A histidine on a target helix, met by a phenylalanine and a proline from the starting antibody, marks this site on a VRR-NUC domain-containing protein from Enterococcus raffinosus. Every structure and binding effect described here is computed, not measured.

Target: MQIETRKEGATSGDLRKLLENYGGLCWKVDSDAGVPDRFCGLPGWSFFAEVKKQGEEPRPLQRKQIERLHLLGLDAFSIAGKSGLEEFEQEYLANRFEKKEKTEVRLLDYPD

Starting antibody Fv: VH: QVQLRESGPGLVKPSQTLSLTCTVSGDSITNLYYYWNWIRQRPGRGLEWIGYIGVNGIIKYNPSLRSRIAISLETAKNQLSLRLSSVSAADTAIYYCARDKIDFEPFRPLNRIDFWGQGTLVTVSS VL: DIQMTQSPSSLSASVGDRVTITCRASHNVGRNLNWYQQKPGKAPKLLIYAASKLQSGVPSRFSGSGSRTDFTLTISSLQPEDFAAYYCQQGSNLPYTFGQGTRLEIK

In silico complex, binder last:
Amino acid sequence: MQIETRKEGATSGDLRKLLENYGGLCWKVDSDAGVPDRFCGLPGWSFFAEVKKQGEEPRPLQRKQIERLHLLGLDAFSIAGKSGLEEFEQEYLANRFEKKEKTEVRLLDYPD
Amino acid sequence: QVQLRESGPGLVKPSQTLSLTCTVSGDSITNLYYYWNWIRQRPGRGLEWIGYIGVNGIIKYNPSLRSRIAISLETAKNQLSLRLSSVSAADTAIYYCARDKIDFEPFRPLNRIDFWGQGTLVTVSS
Amino acid sequence: DIQMTQSPSSLSASVGDRVTITCRASHNVGRNLNWYQQKPGKAPKLLIYAASKLQSGVPSRFSGSGSRTDFTLTISSLQPEDFAAYYCQQGSNLPYTFGQGTRLEIK
Repeated sequence: MQIETRKEGATSGDLRKLLENYGGLCWKVDSDAGVPDRFCGLPGWSFFAEVKKQGEEPRPLQRKQIERLHLLGLDAFSIAGKSGLEEFEQEYLANRFEKKEKTEVRLLDYPD
Repeated sequence: QVQLRESGPGLVKPSQTLSLTCTVSGDSITNLYYYWNWIRQRPGRGLEWIGYIGVNGIIKYNPSLRSRIAISLETAKNQLSLRLSSVSAADTAIYYCARDKIDFEPFRPLNRIDFWGQGTLVTVSS
Repeated sequence: DIQMTQSPSSLSASVGDRVTITCRASHNVGRNLNWYQQKPGKAPKLLIYAASKLQSGVPSRFSGSGSRTDFTLTISSLQPEDFAAYYCQQGSNLPYTFGQGTRLEIK
């Protein structure tokens, strides 16, 4: 079955929760082959992202589409596993955005 | 062989606008993989990034200077320019233009500033 | 802004010595860390990019290592032409920021 939920790694749901902790959002998008399947937003910043299994690298077509997006001025990331999400947070979120306090974190209502 | 050369007045009076031009030879400034930077080096203060511009229309400025900076491309002359308004003695520095190449590694883009102009000294003095 | 702190600020060494310069970032910059050499009166010259990759035309005695916040530039056998200032620079977040520099002097 093509739906492989993680048991030991990170998923797009973990990316969504991470962005929600910073006041952001993460939507699934349908697009051409190789384009990251999430469109994400934070105050003043939006980007495409995909979450892959730990240790997994983007395939050639995915690399090409990510490069193409960047050349158009659109940020795009391929994030591998829990360690990849931690590195992404520390490199791109922690010094640029304010993390919500636990009591102020509200779950964003996502369409079913 | 890529070469960058800064030009402009070496002396600017306080409150005026500093204007510099960078002429690029051996490469086209319209290449999509490059961003063209201005970087300055103030006496005893090290290097400070001013901003960059790409042919794709992306312009980014150092927030500390953003209200005073304008960077533009003149593609017909293969040149980029810097204007810095309302200058003071604190803006006295050597100004460099430089080529920034973006490589895409798995997970994130990586930059490298691989070619620099010789630099031009601008002194702000009354 | 991400602060980049180099150590030491100044270093004296002899030709043939092994030299190590460190750079610490105030926040995680991944591997987007570059090293530059600047000789007096000259523009900076790129030595190392992506923390550890050697720029074309740079002698193999230069090497870089590290990730996240702690980075090292190593010169394995110092040559007379290596006496210069060295700067690290992060490109992970704008504005790009540079270390304060390390001056490498003879003797």

HC and LC denote the heavy and light chains, each numbered sequentially. Each candidate is made from and compared with the incumbent, the best design so far.

## Candidate 1: HC 58

What does HC p.Ile58Val do in CDR-H2?

Prediction: It boosts binding and becomes the incumbent. Isoleucine packs on target Gly73, which the shorter valine only grazes. Meanwhile HC Phe107 gains contact with target Glu57 and Pro58, so the benefit may be indirect.

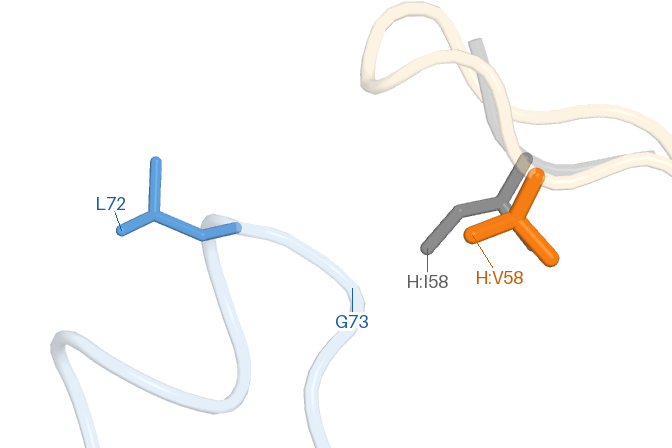
HC p.Ile58Val near target Leu72 and Gly73, with the old side chain gray, the new one orange and target residues blue. These views use one predicted model apiece and draw its polar contacts as dashes; only those that persist from model to model count as bonds in the text.

## Candidate 2: HC 106

How does HC p.Pro106Gly fare in CDR-H3?

Prediction: It underperforms in silico. Proline rests against target Arg63, whereas glycine makes no lasting contact. Despite some gains elsewhere, HC Phe107 leaves target Glu57 and Pro58, and LC Asn93 loses its hydrogen bond to the target Glu91 backbone. Proline's ring probably steadies the loop.

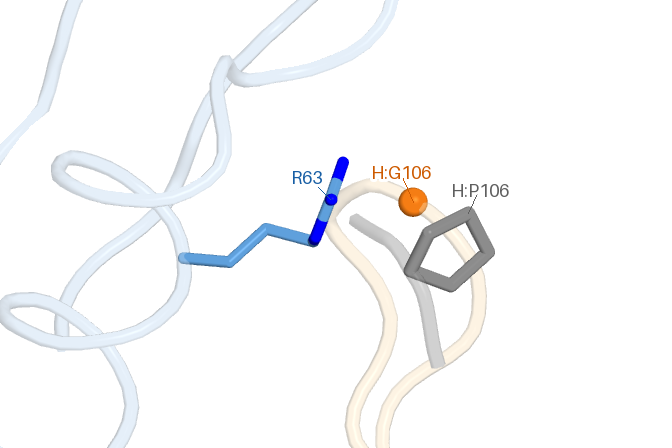
HC p.Pro106Gly beside target Arg63.

## Candidate 3: HC 108 and LC 93

What follows from HC p.Arg108Asp with LC p.Asn93Ser, in CDR-H3 and CDR-L3?

Prediction: Binding diminishes sharply. In the incumbent, the arginine forms a salt bridge with target Glu91 and the asparagine bonds to that residue's backbone. The candidate cannot be placed reliably. Aspartate may be repelled by this acidic patch, but the two replacements cannot be judged separately.

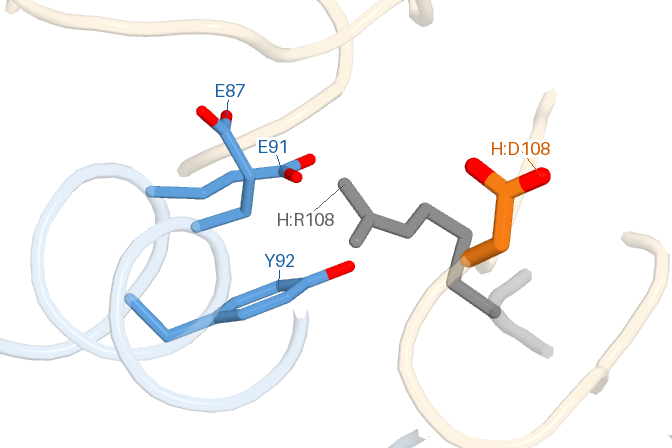
HC p.Arg108Asp, laid onto the incumbent's pose, near target Glu87, Glu91 and Tyr92.

## Candidate 4: HC 104

What is the effect of HC p.Phe104Trp in CDR-H3?

Prediction: The candidate underperforms badly in silico. Phenylalanine lies against target Ile66 and His70, while tryptophan yields no trustworthy binding arrangement. Its larger ring system may not fit against this helix.

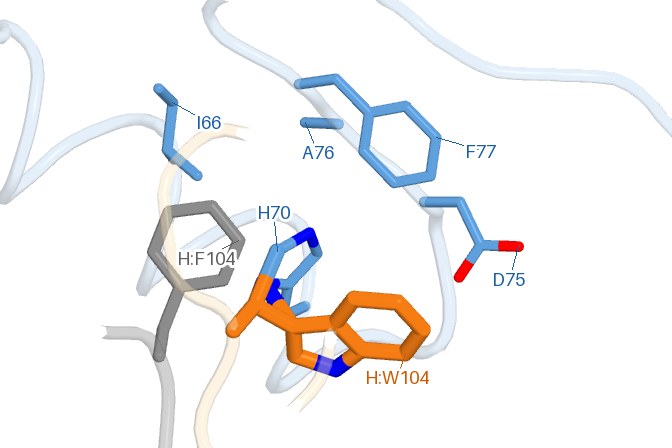
HC p.Phe104Trp near target Ile66, His70 and Phe77.

## Candidate 5: HC 108

How does HC p.Arg108Ser perform alone?

Prediction: It greatly diminishes binding. Serine cannot reproduce the salt bridge to target Glu91, and the model settles on no dependable complex. In this incumbent, a small polar side chain apparently offers nothing to offset that loss.

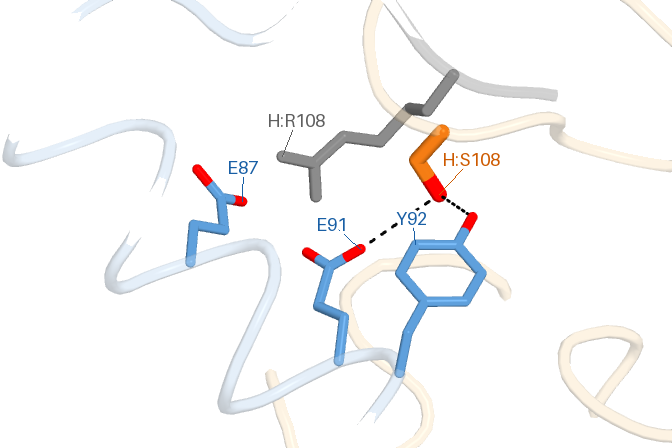
HC p.Arg108Ser near target Glu87, Glu91 and Tyr92.

## Candidate 6: HC 104 and 108

What happens with HC p.Phe104Leu and HC p.Arg108Gln?

Prediction: The pair underperforms by a wide margin in silico. It removes both the aromatic ring on target Ile66 and His70 and the charge paired with target Glu91. The docking becomes uncertain, and either replacement could be responsible.

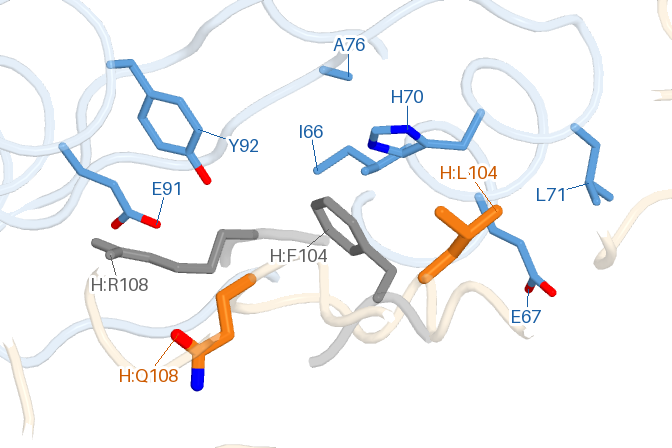
HC p.Phe104Leu and HC p.Arg108Gln, laid onto the incumbent's pose, near target Ile66, His70 and Glu91.

## Candidate 7: HC 107 and LC 28

What comes of HC p.Phe107Met in CDR-H3 with LC p.Asn28Arg in CDR-L1?

Prediction: Together they outperform the incumbent in silico and are carried forward. LC Asn28 hydrogen-bonds to target Glu87 and touches Gln90 and Glu91. Arginine keeps the Gln90 contact and forms salt bridges with target Glu86 and Glu87, a natural match of charges.

Methionine retains only target Ser78 of phenylalanine's partners, giving up Glu57 and Pro58, while neighbouring HC Pro106 gains a backbone-to-backbone hydrogen bond with Ser78. Either replacement, or both, could supply the gain.

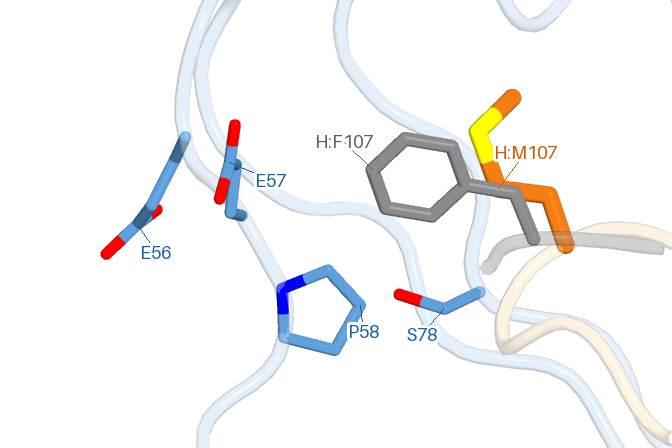
HC p.Phe107Met near target Glu57, Pro58 and Ser78.

## Candidate 8: HC 108 and 109

How do HC p.Arg108Thr and HC p.Pro109Phe fare in CDR-H3?

Prediction: They diminish binding. Threonine trades arginine's packing and salt bridge for hydrogen bonds to target Glu91 and Tyr92. Where proline only brushes target His70, Phe77 and Tyr92, phenylalanine presses against His70 and Tyr92 and bonds to Tyr92 through the backbone. These additions apparently fail to make up for lost charge or altered loop shape.

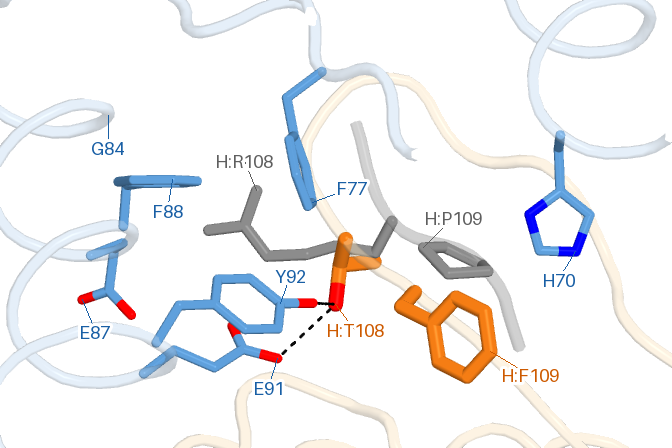
HC p.Arg108Thr and HC p.Pro109Phe near target His70, Glu91 and Tyr92.

## Candidate 9: HC 105 and 109

What do HC p.Glu105Val and HC p.Pro109Met do in the same loop?

Prediction: Binding falls steeply. No credible complex emerges, although the glutamate has no stable target partner in the incumbent and the proline makes only glancing contacts. Contacts do not explain the loss; a disturbed loop conformation might.

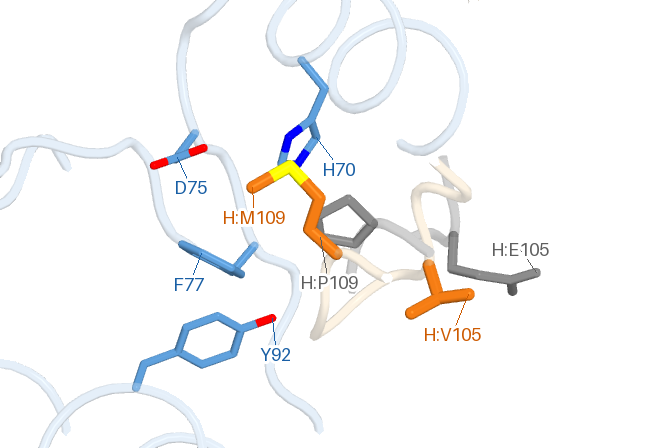
HC p.Glu105Val and HC p.Pro109Met near target His70, Phe77 and Tyr92.

## Candidate 10: HC 108

What is the effect of HC p.Arg108Gly?

Prediction: It boosts binding, giving a new incumbent. Arginine's salt bridge to target Glu91 and its packing on Glu91 and Tyr92 disappear, and glycine merely skims target Phe77 and Tyr92.

The contacts do not account for this. Glycine may allow a backbone shape that aspartate, serine, glutamine and threonine disfavor. The background also differs from the serine candidate's, since LC Arg28 now supplies positive charge to the acidic helix.

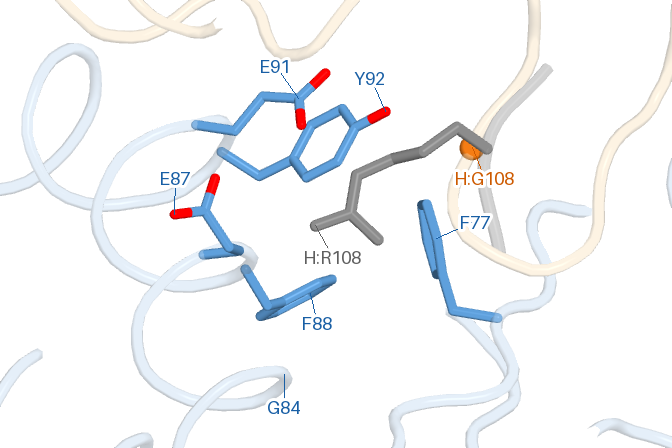
HC p.Arg108Gly near target Phe77, Glu91 and Tyr92.

## Candidate 11: HC 33 and 35

How do HC p.Tyr33Phe and HC p.Tyr35Arg perform in CDR-H1?

Prediction: They underperform in silico. Phenylalanine preserves the packing on target Glu67 and Leu71 but lacks the hydroxyl that bonds to Glu67. Neither residue at HC 35 holds a target contact. The missing bond may matter, or arginine may unsettle the antibody itself. A new backbone hydrogen bond from HC Met107 to target Tyr92 does not compensate.

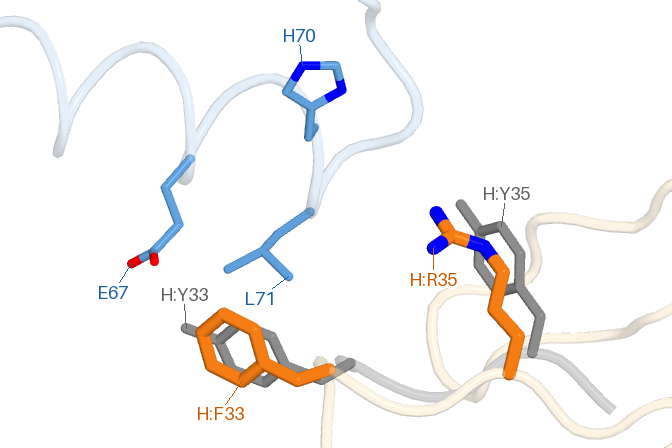
HC p.Tyr33Phe and HC p.Tyr35Arg near target Glu67, His70 and Leu71.

## Candidate 12: HC 104 and 106

What follows from HC p.Phe104Leu with HC p.Pro106Ser?

Prediction: Binding is much diminished. Phenylalanine covers target Glu67, His70 and Leu71, whereas leucine reaches Ile66 and Glu67. Serine keeps proline's contact with target Pro58 and backbone bond with Ser78, but loses Arg63.

Also gone are the incumbent's salt bridge between HC Glu105 and target Arg63, HC Pro109's packing on target His70, and LC His27's hydrogen bond to target Asn95. Such scattered losses suggest a shifted interface, attributable to neither replacement alone.

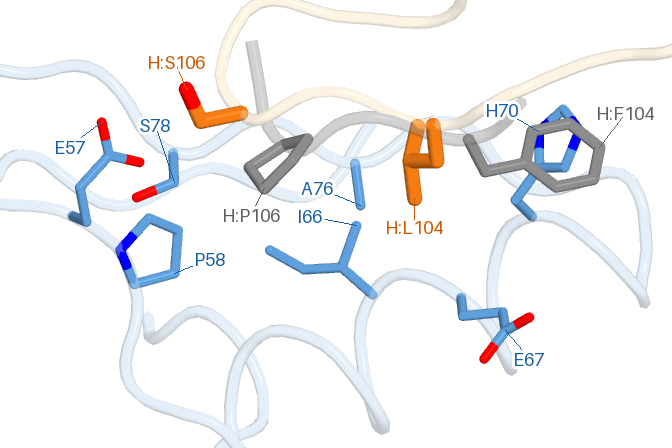
HC p.Phe104Leu and HC p.Pro106Ser near target Pro58, Ile66, Glu67 and His70.

## Candidate 13: HC 102

What does HC p.Ile102Leu do in CDR-H3?

Prediction: Binding is essentially unchanged, and the incumbent stays. Neither isomer engages the target consistently. The backbone bond between HC Met107 and target Tyr92 appears again, without evident benefit.

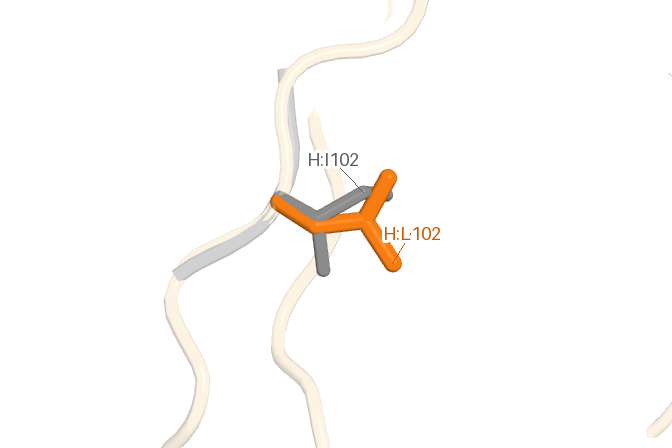
HC p.Ile102Leu, with no target residue near enough to draw.

## Candidate 14: HC 56

How does HC p.Asn56Asp fare in CDR-H2?

Prediction: It underperforms severely in silico. Asparagine hydrogen-bonds to the backbone of target Leu71, while aspartate leaves the complex poorly defined. A negative charge facing backbone carbonyl oxygens is a plausible cause.

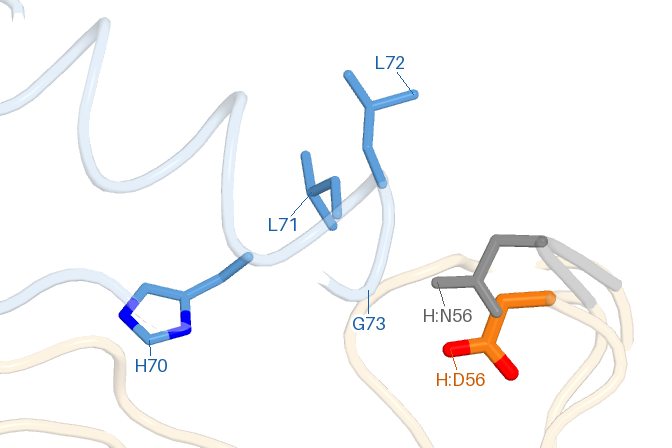
HC p.Asn56Asp near target Leu71, Leu72 and Gly73.

## Candidate 15: HC 106 and LC 28

What happens with HC p.Pro106Ala and LC p.Arg28Tyr?

Prediction: The combination diminishes binding. Alanine keeps the links to target Pro58 and Ser78 but loses Arg63, as does HC Glu105. Tyrosine lies against target Glu87, Gln90 and Glu91 without arginine's salt bridges to Glu86 and Glu87. Both changes plausibly contribute, despite HC Met107 gaining its backbone bond to target Tyr92.

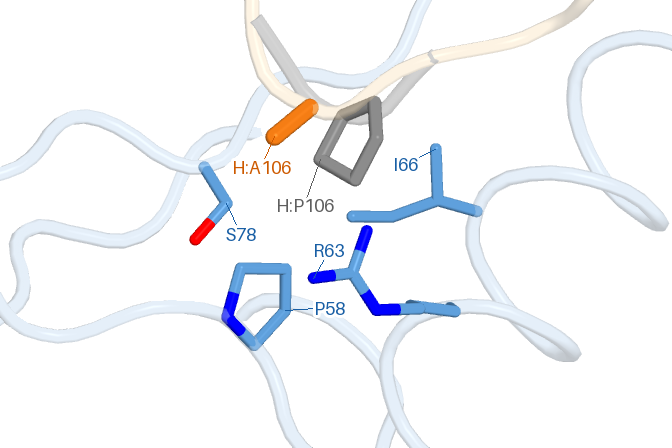
HC p.Pro106Ala near target Pro58, Arg63 and Ser78.

## Candidate 16: HC 56

What comes of HC p.Asn56Tyr?

Prediction: It roughly matches the incumbent in silico and is not adopted. Tyrosine exchanges the backbone hydrogen bond to target Leu71 for packing against that residue. Elsewhere, HC Met107 bonds to target Tyr92 and HC Glu105 loses target Arg63. Asparagine's bond thus seems replaceable, pointing to charge as aspartate's problem.

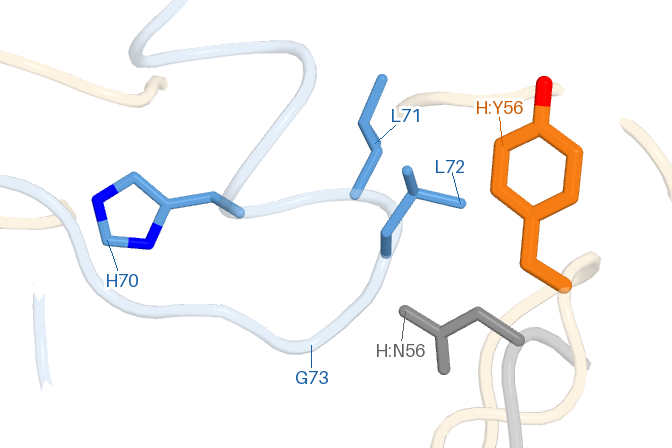
HC p.Asn56Tyr near target His70, Leu71 and Gly73.

## What the predictions favor

Candidate 10 is the overall best, carrying HC p.Ile58Val, HC p.Phe107Met, HC p.Arg108Gly and LC p.Asn28Arg. It far outperforms the starting design in silico, with a confidently modelled interface.

Final design: VH: QVQLRESGPGLVKPSQTLSLTCTVSGDSITNLYYYWNWIRQRPGRGLEWIGYIGVNGVIKYNPSLRSRIAISLETAKNQLSLRLSSVSAADTAIYYCARDKIDFEPMGPLNRIDFWGQGTLVTVSS VL: DIQMTQSPSSLSASVGDRVTITCRASHRVGRNLNWYQQKPGKAPKLLIYAASKLQSGVPSRFSGSGSRTDFTLTISSLQPEDFAAYYCQQGSNLPYTFGQGTRLEIK

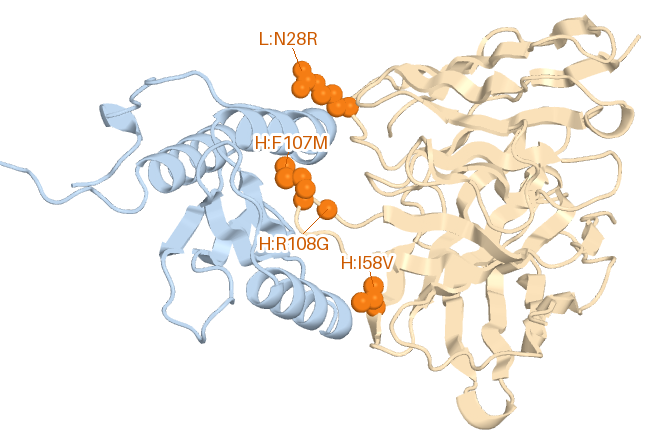
The whole final complex, with the target pale blue, the binder pale orange and side chains that differ from the start as orange spheres.

On the target helix bearing Glu67, His70 and Leu71, the predictions favor aromatic packing from HC Phe104 and HC Tyr33, whose hydroxyl also reaches Glu67. HC 56 accepts neutral asparagine or tyrosine, and valine suffices at HC 58.

CDR-H3 does best with its prolines intact: HC Pro106 against target Pro58, Arg63 and Ser78, and HC Pro109 against target His70. HC Glu105 pairs with target Arg63, and glycine is preferred at HC 108, at least alongside HC Met107 and LC Arg28.

On the acidic helix, the predictions favor positive and polar partners. LC Arg28 meets target Glu86 and Glu87, framework LC Arg68 also meets Glu87, LC Ser92 and Asn93 bond to target Glu91, and LC His27 bonds to target Asn95.

They argue against tryptophan at HC 104, aspartate at HC 56, serine at HC 108 and glycine at HC 106. Leucine at HC 104 and replacements of HC Pro109 also look unfavorable, though these appear only in pairs.